# Reading the interface of a minibinder for an isochorismatase-like protein

The target is an isochorismatase-like domain-containing protein from Bacilli, possibly just one domain of it: MKALIVIDYTFDFVEGRLPCGQPAIDIEGRISELTEQFVQAGDDVVMAVDLHDDEDAYHPEHRLFPPHNIRGTAGRQLYGKLDEVYQANRDSIYWMDKTRYSAFCGTDLELRLRARGIQELHLVGVCTLSLWKCA

The starting design is a 65-residue minibinder: DPLRIVALLPDGAELTVYNDENGRLRARRSDEDDELDATLSPDGTRVTVRDKDGNVHIFRWPPRQ

Computed backbone of the complex, before any changes:
């Protein structure tokens, strides 16, 4: 069994409050296709999605970036075609909120991967500097 | 127990991080033949890959349990 981790591919990171630029727009089709392929193969699929609460002064990013991916806002929606694939396959896709750069920080991701015996991990998503590379 | 990480890069290439048959950490882009420098952090939790253009990719490497 393989796992696909889709990192932070939200409206806010593609076109919204903290956009990652043209590369993020360009991968929409590829991310959506990979997500569907992993679901159809019975492989594990995780949506690792950045989550902030409004006015959280204790978040490390509070003073570094504008508000983005705020709980309950449209900015947290998956971008474009990926949202359609997710909605069609909700029973097969694990939605995992994350509050730090690393998807492993404060989440059950490591336990999930180990419990499933994952030996091949695929990473896709928003790619700016090092934001999503620490999955 | 080999672990393999495949990351889709912004330019469309795939970066693969893996242990070779001797247990040494290696990395390679899908569009290049040459292996890249890959190093494990002192605490064993992170892998750093430096490509030929100087870009740095950092991945969490789950410890074997």
């Amino acid at each position: 069994m393989k796992a696909l981790i889709v990192i932070d591919y939200t409206f806010d990171f593609v076109e919204g409050r903290l956009p990652c630029g043209q590369p993020a727009i360009d991968i929409e089709g590829r991310i959506s296709e990979l997500t569907e392929q992993f679901v159809q193969a019975g492989d594990d699929v995780v949506m690792a999605v950045d989550l902030h609460d409004d006015e959280d002064a204790y978040h490390p990013e509070h003073r570094l970036f504008p508000p983005h991916n705020i709980r309950g806002t449209a900015g947290r929606q998956l971008y474009g075609k990926l949202d359609e694939v997710y909605q069609a396959n909700r029973d097969s896709i694990y939605w995992m909120d994350k509050t730090r750069y690393s998807a492993f920080c404060g989440t059950d991701l490591e336990l999930r991967l180990r419990a499933r015996g994952i030996q091949e991990l695929h990473l896709v998503g928003v790619c700016t500097l090092s934001l999503w590379k620490c999955a | 127990d080999p672990l393999r990480i495949v990351a889709l890069l912004p330019d469309g290439a795939e970066l693969t991080v893996y242990n070779d048959e001797n247990g040494r950490l290696r990395a390679r882009r899908s569009d290049e033949d040459d292996e890249l420098d890959a190093t494990l952090s002192p605490d064993g939790t992170r892998v750093t890959v430096r490509d030929k253009d100087g870009n740095v990719h950092i991945f969490r490497w789950p410890p074997r349990q």

The site centers on a target strand running from Glu120 to Val124. The binder's first strand lies alongside it, with Arg4, Val6 and Leu8 making backbone hydrogen bonds to the target's Gln119, Leu121 and Leu123. On one flank, the binder's Glu14 forms a salt bridge with Arg30 on a target helix. On the other, the binder's sixth strand and the loop after it meet the target's Leu123, Phe104 and Glu110.

All structures and binding effects here come from computation rather than experiment. Each mutant is built from, and compared with, the best design so far, called the working design.

## The flanks of the paired strands

The first mutant has phenylalanine in place of Glu14, the partner of the target's Arg30, and leucine in place of Phe59, which rests on the target's Leu123. The pair is predicted to weaken binding and is dropped. The binder sits differently, with Phe14 against the target's Arg30 and Leu34, and Leu59 against its Leu129. The lost salt bridge may be to blame, as may the lost contact with Leu123.

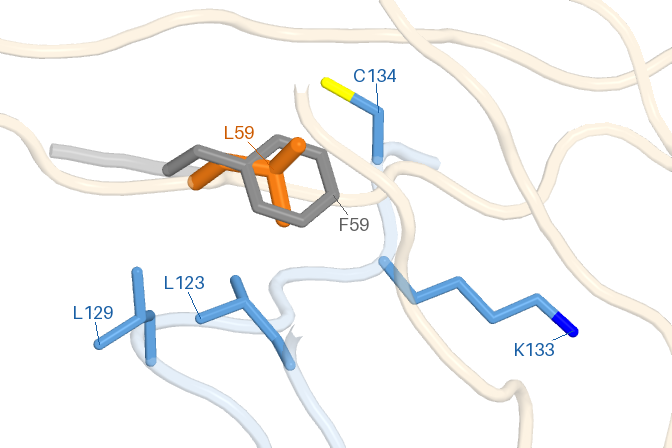
Leucine in place of Phe59 near the target's Leu123 and Leu129, with the old side chain gray, the new one orange and target residues blue. These views use one predicted model apiece and draw its polar contacts as dashes; the text follows the consensus of the predictions, so the two can differ.

Next come valine in place of Leu8, which lies against the target's Arg30 and Val124, and arginine in place of the bridging Glu14. Predicted binding is far weaker, and the mutant has no reliable placement on the target. Arginine would bring a positive charge up to Arg30, and valine has less reach than leucine, so either could be responsible.

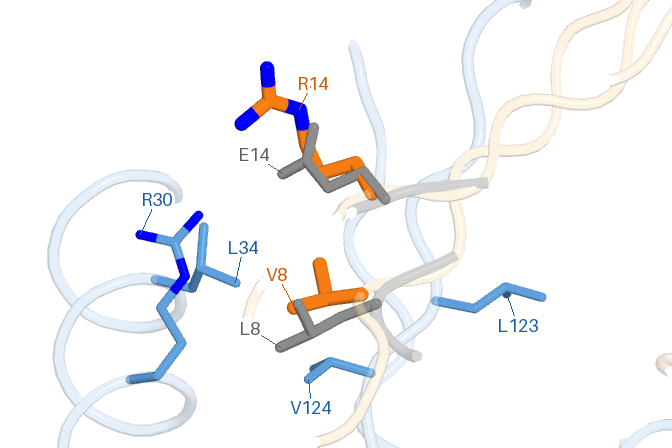
Valine in place of Leu8 and arginine in place of Glu14, with the target's Arg30, Leu34, Leu123 and Val124.

Tyrosine in place of Phe59, over the target's Leu123, is paired with arginine in place of Gln65, a tail residue that grazes the target's Arg114. Binding is predicted to stay about the same, and neither is kept. Tyr59 still covers Leu123, while Arg65 finds no lasting partner. Position 59 appears to have room for a hydroxyl on its ring.

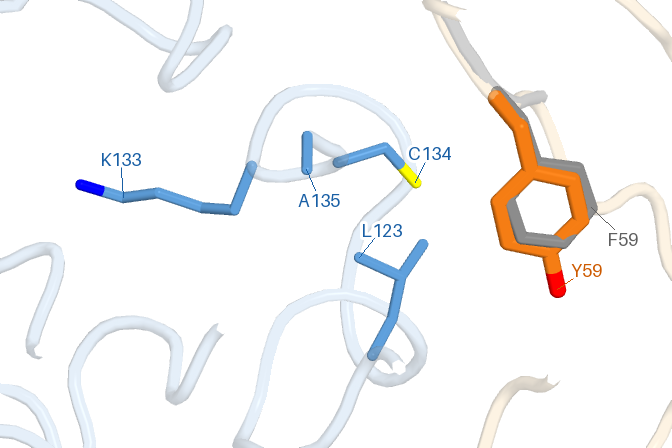
Tyrosine in place of Phe59, with the target's Leu123, Lys133, Cys134 and Ala135.

Near the binder's N-terminus, isoleucine goes in place of Pro2, which only brushes the target's Gln119. The prediction hardly moves, so proline stays. Ile2 does reach the target's Ile118, Gln119 and Leu121, and the binder's Leu3 gains a backbone hydrogen bond with Gln119. Extra contacts evidently need not add up to a better design.

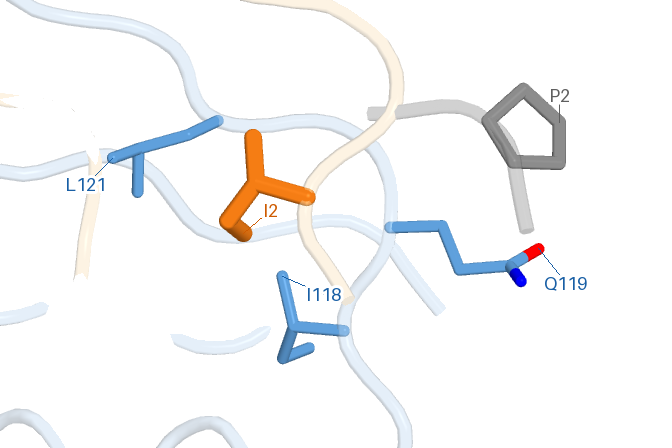
Isoleucine in place of Pro2, with the old binder overlaid on the new pose beside the target's Ile118, Gln119 and Leu121.

The next mutant has serine in place of Arg4, whose side chain lies along the target's Glu120, and phenylalanine in place of His57, which has no consistent contact. Together they are predicted to weaken binding. Ser4 keeps the backbone hydrogen bonds but no longer touches Glu120, and Phe57 only skims the target's Leu129 and Trp132. Losing a positive side chain beside Glu120 is one plausible cost, though the His57 substitution could also contribute.

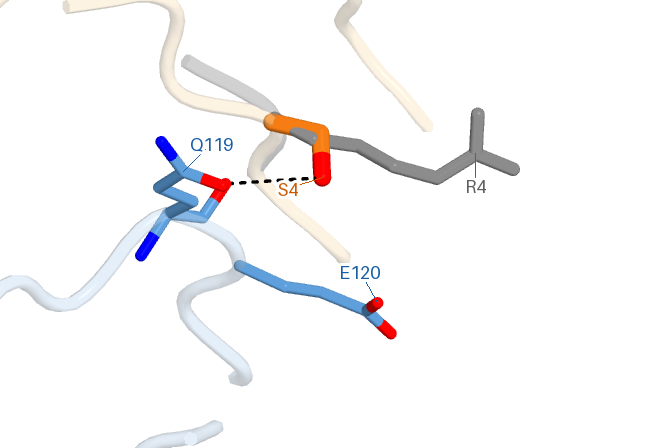
Serine in place of Arg4, beside the target's Gln119 and Glu120.

Glycine in place of Glu14 removes the side chain that bridges to the target's Arg30, with no other substitution. This is predicted to weaken binding severely, and the binder cannot be placed with confidence. Position 14 therefore matters on its own. The salt bridge is the likely reason, consistent with both earlier mutants here, although glycine may also loosen the binder's second strand.

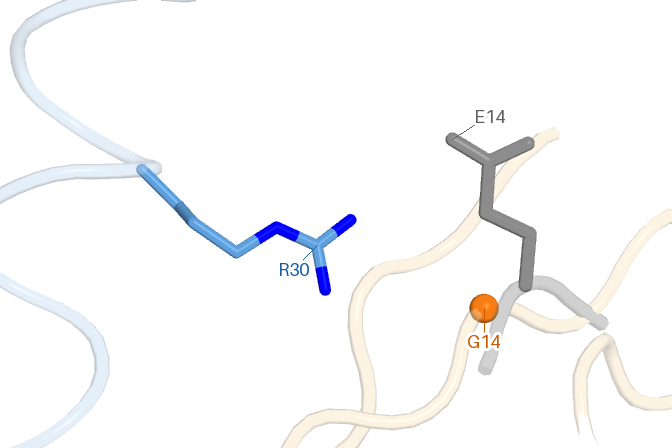
Glycine in place of Glu14, opposite the target's Arg30.

## The Phe104 patch and the central strand

Methionine in place of Arg60 and glycine in place of Pro62 alter the binder residues that touch the target's Phe104, with Pro62 also meeting Glu110. The result is a steep fall in predicted binding. Met60 makes only glancing contact with the target's Ser102 and Phe104, and Gly62 holds on to nothing. Uncovering the Phe104 ring probably hurts, and exchanging rigid proline for flexible glycine may add to the cost.

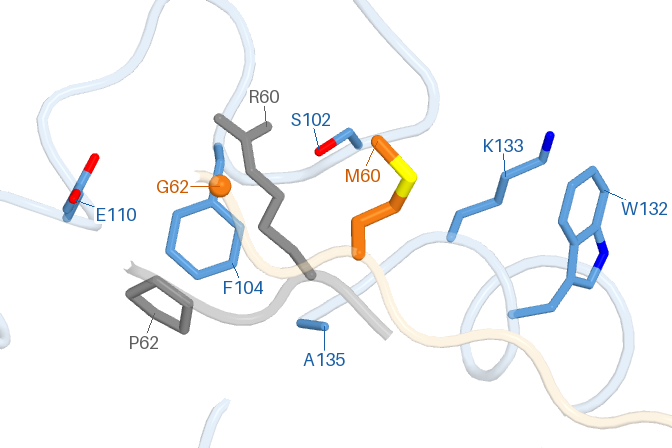
Methionine in place of Arg60 and glycine in place of Pro62, with the target's Ser102, Phe104 and Glu110.

Threonine in place of Arg4, beside the target's Glu120, comes with tryptophan in place of Phe59, on its Leu123. This mutant is predicted to bind more weakly. Thr4 retains the backbone bonds and the touch on Glu120, while Trp59 keeps Leu123 and adds the target's Trp132. The contacts do not explain the loss, though the missing charge and the bulkier ring are both candidates.

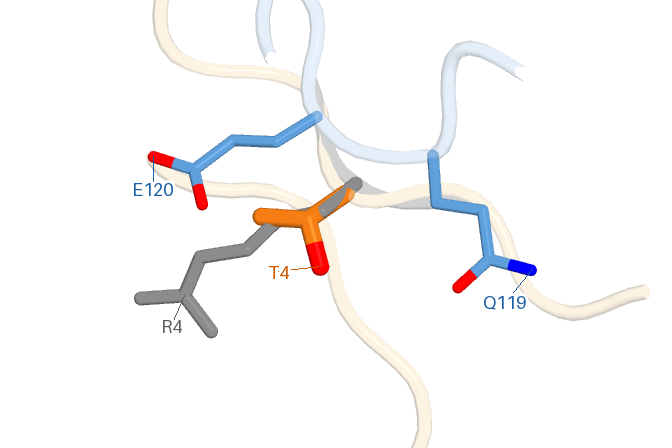
Threonine in place of Arg4, next to the target's Gln119 and Glu120.

Both ends of the binder's first strand change next, with glutamate in place of Arg4, by the target's Glu120, and methionine in place of Leu8, by its Arg30 and Val124. Predicted binding drops sharply, and no dependable arrangement of the complex emerges. Glu4 could be repelled by Glu120, and flexible methionine may fill leucine's space poorly. The two effects cannot be separated.

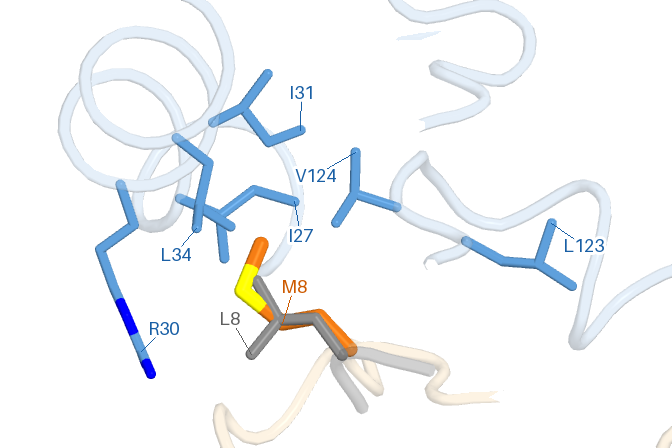
Methionine in place of Leu8, among the target's Ile27, Arg30, Leu34 and Val124.

Another mutant puts threonine in place of Ile5, which touches the target's Leu123, and lysine in place of Arg60, which touches its Phe104. These are predicted to weaken binding greatly, again leaving the binder's position uncertain. Threonine preserves isoleucine's branching but brings a polar hydroxyl to a greasy contact. That is a reasonable suspect, though lysine may share the blame.

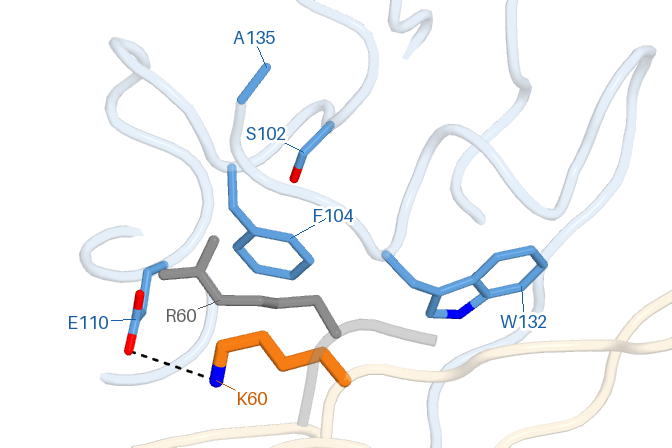
Lysine in place of Arg60, with the target's Ser102, Phe104 and Glu110.

Proline in place of Arg60 tests that Phe104 contact by itself. Predicted binding is essentially unchanged, and arginine stays. The binder settles differently: Pro60 meets the target's Ser102 and Phe104, Ile5 gains the target's Leu121, and Pro62 loses its Glu110. Position 60 apparently does not need a positive charge, which suggests that the partner substitutions mattered in the methionine and lysine mutants.

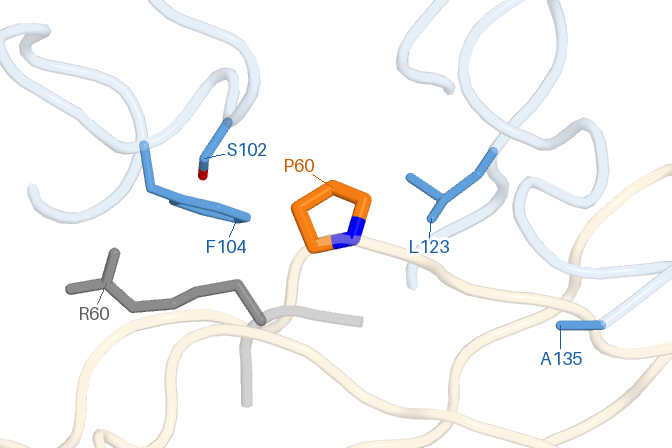
Proline in place of Arg60, with the target's Ser102, Phe104 and Leu123.

## The terminal loops and their neighboring strands

Serine in place of Asp1, which just reaches the target's Gln119, is combined with leucine in place of Pro62, against its Phe104 and Glu110. The pair is predicted to strengthen binding, and both substitutions enter the working design. Ser1 still only grazes Gln119, Leu62 keeps proline's partners, and the binder's Gly12 gains a backbone hydrogen bond to the target's Arg30. Leucine may cover Phe104 more fully, but removing a negative charge at position 1 could also help, so neither gets sole credit.

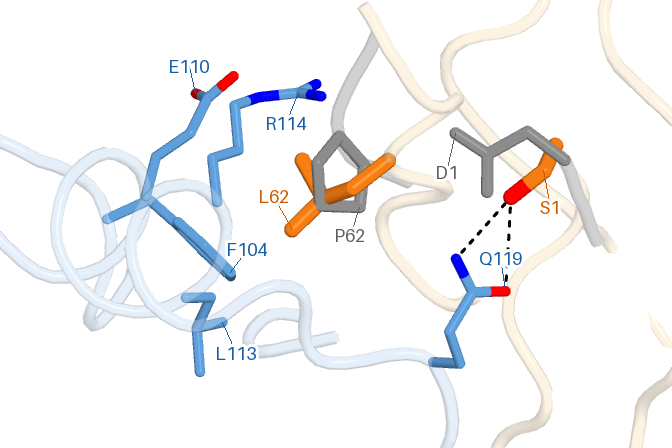
Leucine in place of Pro62 and serine in place of Asp1, with the target's Phe104, Glu110, Leu113, Arg114 and Gln119.

In the new working design, His57 rests against the target's Trp132, and the next mutant has threonine in place of it. The predicted loss of binding is large, so histidine stays. Thr57 touches the target's Leu129 instead, the binder moves, and its Gln65 leaves the target's Arg114. Histidine's fit against Trp132 may help hold this orientation. A ring alone may not suffice, since phenylalanine made only faint contact in the earlier design.

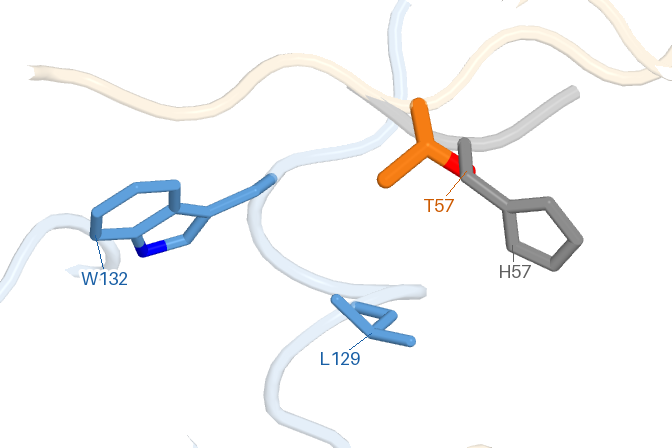
Threonine in place of His57, near the target's Leu129 and Trp132.

Isoleucine in place of Pro2 returns, now alongside Ser1 and Leu62, with the proline still only brushing the target's Gln119. This time it is predicted to strengthen binding, and it is carried forward. Ile2 lies against the target's Ile118 and Gln119, plausibly adding hydrophobic contact at the end of the paired strands. It reached those residues before too, so the contacts leave the difference unexplained. The effect may depend on the surrounding sequence.

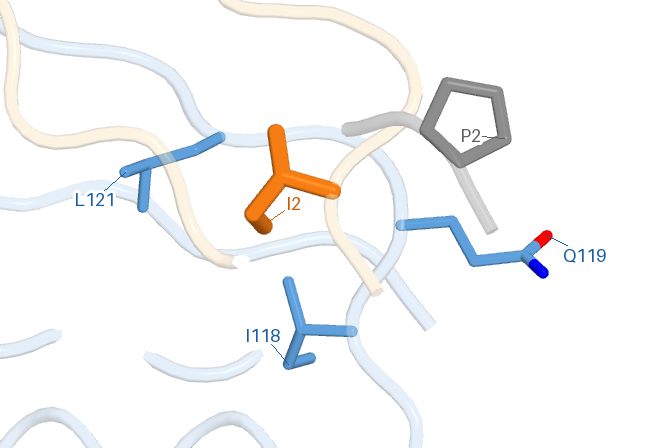
Isoleucine in place of Pro2, with the old binder superimposed on the new pose near the target's Ile118, Gln119 and Leu121.

Valine in place of Ile5 trims a single carbon from a side chain that sits on the target's Leu123. That is predicted to weaken binding, and isoleucine is retained. Val5 still touches Leu123 but presumably fills the space less well. Along with the earlier threonine mutant, this suggests that position 5 needs isoleucine's full hydrophobic bulk.

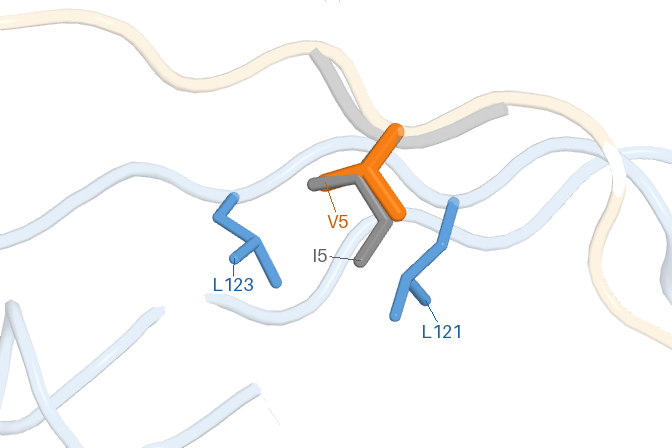
Valine in place of Ile5, beside the target's Leu121 and Leu123.

Alanine in place of Arg4 and serine in place of Leu8 shorten the side chains that meet the target's Glu120, Arg30 and Val124. Binding is predicted to be much weaker. The strands stay paired and Ser8 still touches Val124, but the contacts with Glu120 and Arg30 at these positions disappear, as does Gly12's bond to Arg30. Backbone pairing seems insufficient without the side chains that support it.

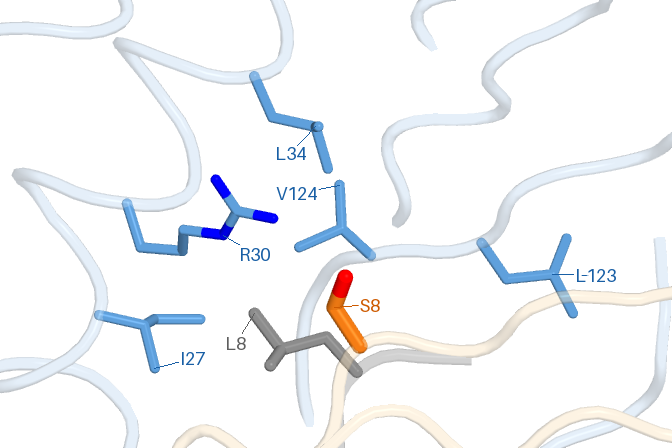
Serine in place of Leu8, with the target's Ile27, Arg30, Leu34 and Val124.

In the working design, Arg60 now forms a salt bridge with the target's Glu110 as well as touching Phe104. Proline in place of Arg60 is tried with serine in place of Arg46, a fifth-strand residue with no regular target contact. Predicted binding holds level, and neither is adopted. Ser46 stays clear of the target, while Pro60 keeps Phe104 and gives up the bridge.

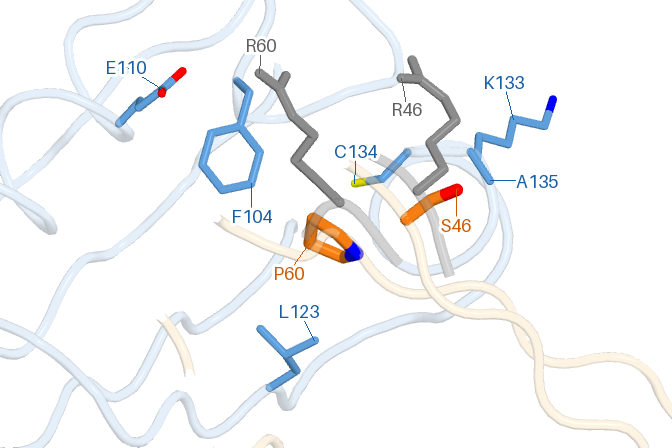
Proline in place of Arg60 and serine in place of Arg46, with the target's Phe104, Glu110 and Leu123.

Proline in place of Arg60 is then tried alone, at the same Phe104 and Glu110 contacts. Once more the prediction shows no real change, and the working design stands. Pro60 stays on Phe104 without the salt bridge, so Ser46 was probably not masking a loss. This charge pair seems dispensable, or else proline makes up for it.

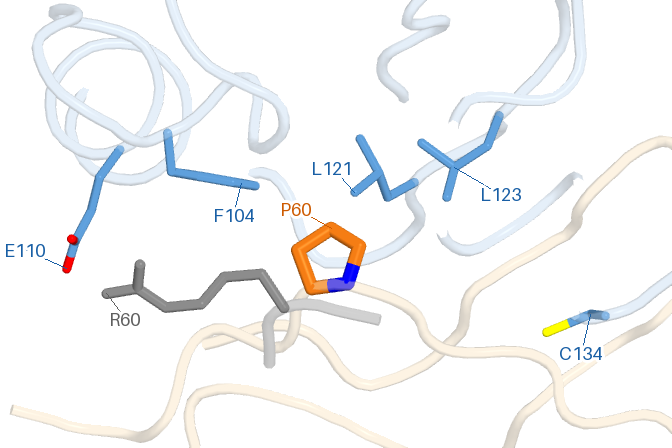
Proline in place of Arg60, with the target's Phe104, Glu110, Leu121 and Leu123.

## The whole interface

The best design has serine in place of Asp1, isoleucine in place of Pro2 and leucine in place of Pro62: SILRIVALLPDGAELTVYNDENGRLRARRSDEDDELDATLSPDGTRVTVRDKDGNVHIFRWLPRQ

It is predicted to bind far more strongly than the starting design, and its interface is modelled with confidence. The central strand pairing remains, while the binder's Leu62 now reaches the target's Leu113, and its Pro63 and Gln65 engage the target's Arg114.

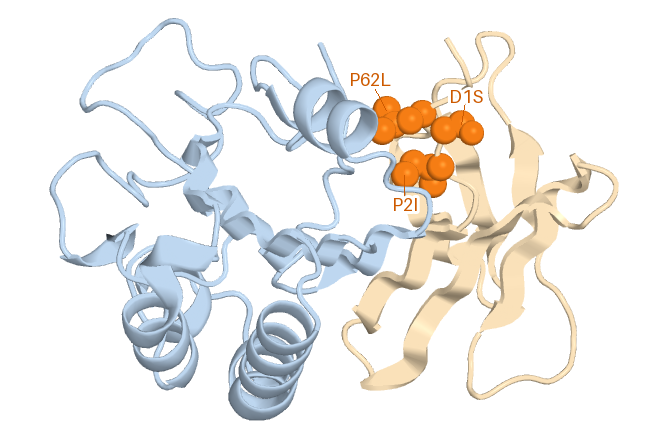
The final complex, with the target pale blue, the binder pale orange and the side chains that differ from the start as orange spheres.

For this target, the predictions favor a binder strand hydrogen-bonded along Gln119 to Leu123, with isoleucine at position 5 covering Leu123. They also favor glutamate at 14, facing the target's Arg30, and histidine at 57, against its Trp132. Arg4 and Leu8 look worth keeping, since every mutant that changed them lost predicted binding, although neither was changed alone.

Binder position 59 suits phenylalanine or tyrosine over the target's Leu123, and position 60 accepts arginine or proline against its Phe104. The predicted gains lie at the edges, with leucine at 62, introduced together with serine at 1, and then isoleucine at 2 beside the target's Ile118. The predictions argue against shrinking the hydrophobic side chains of the first strand, removing the acid opposite Arg30, or leaving Phe104 uncovered, and they suggest caution about placing like charges opposite Arg30 or Glu120.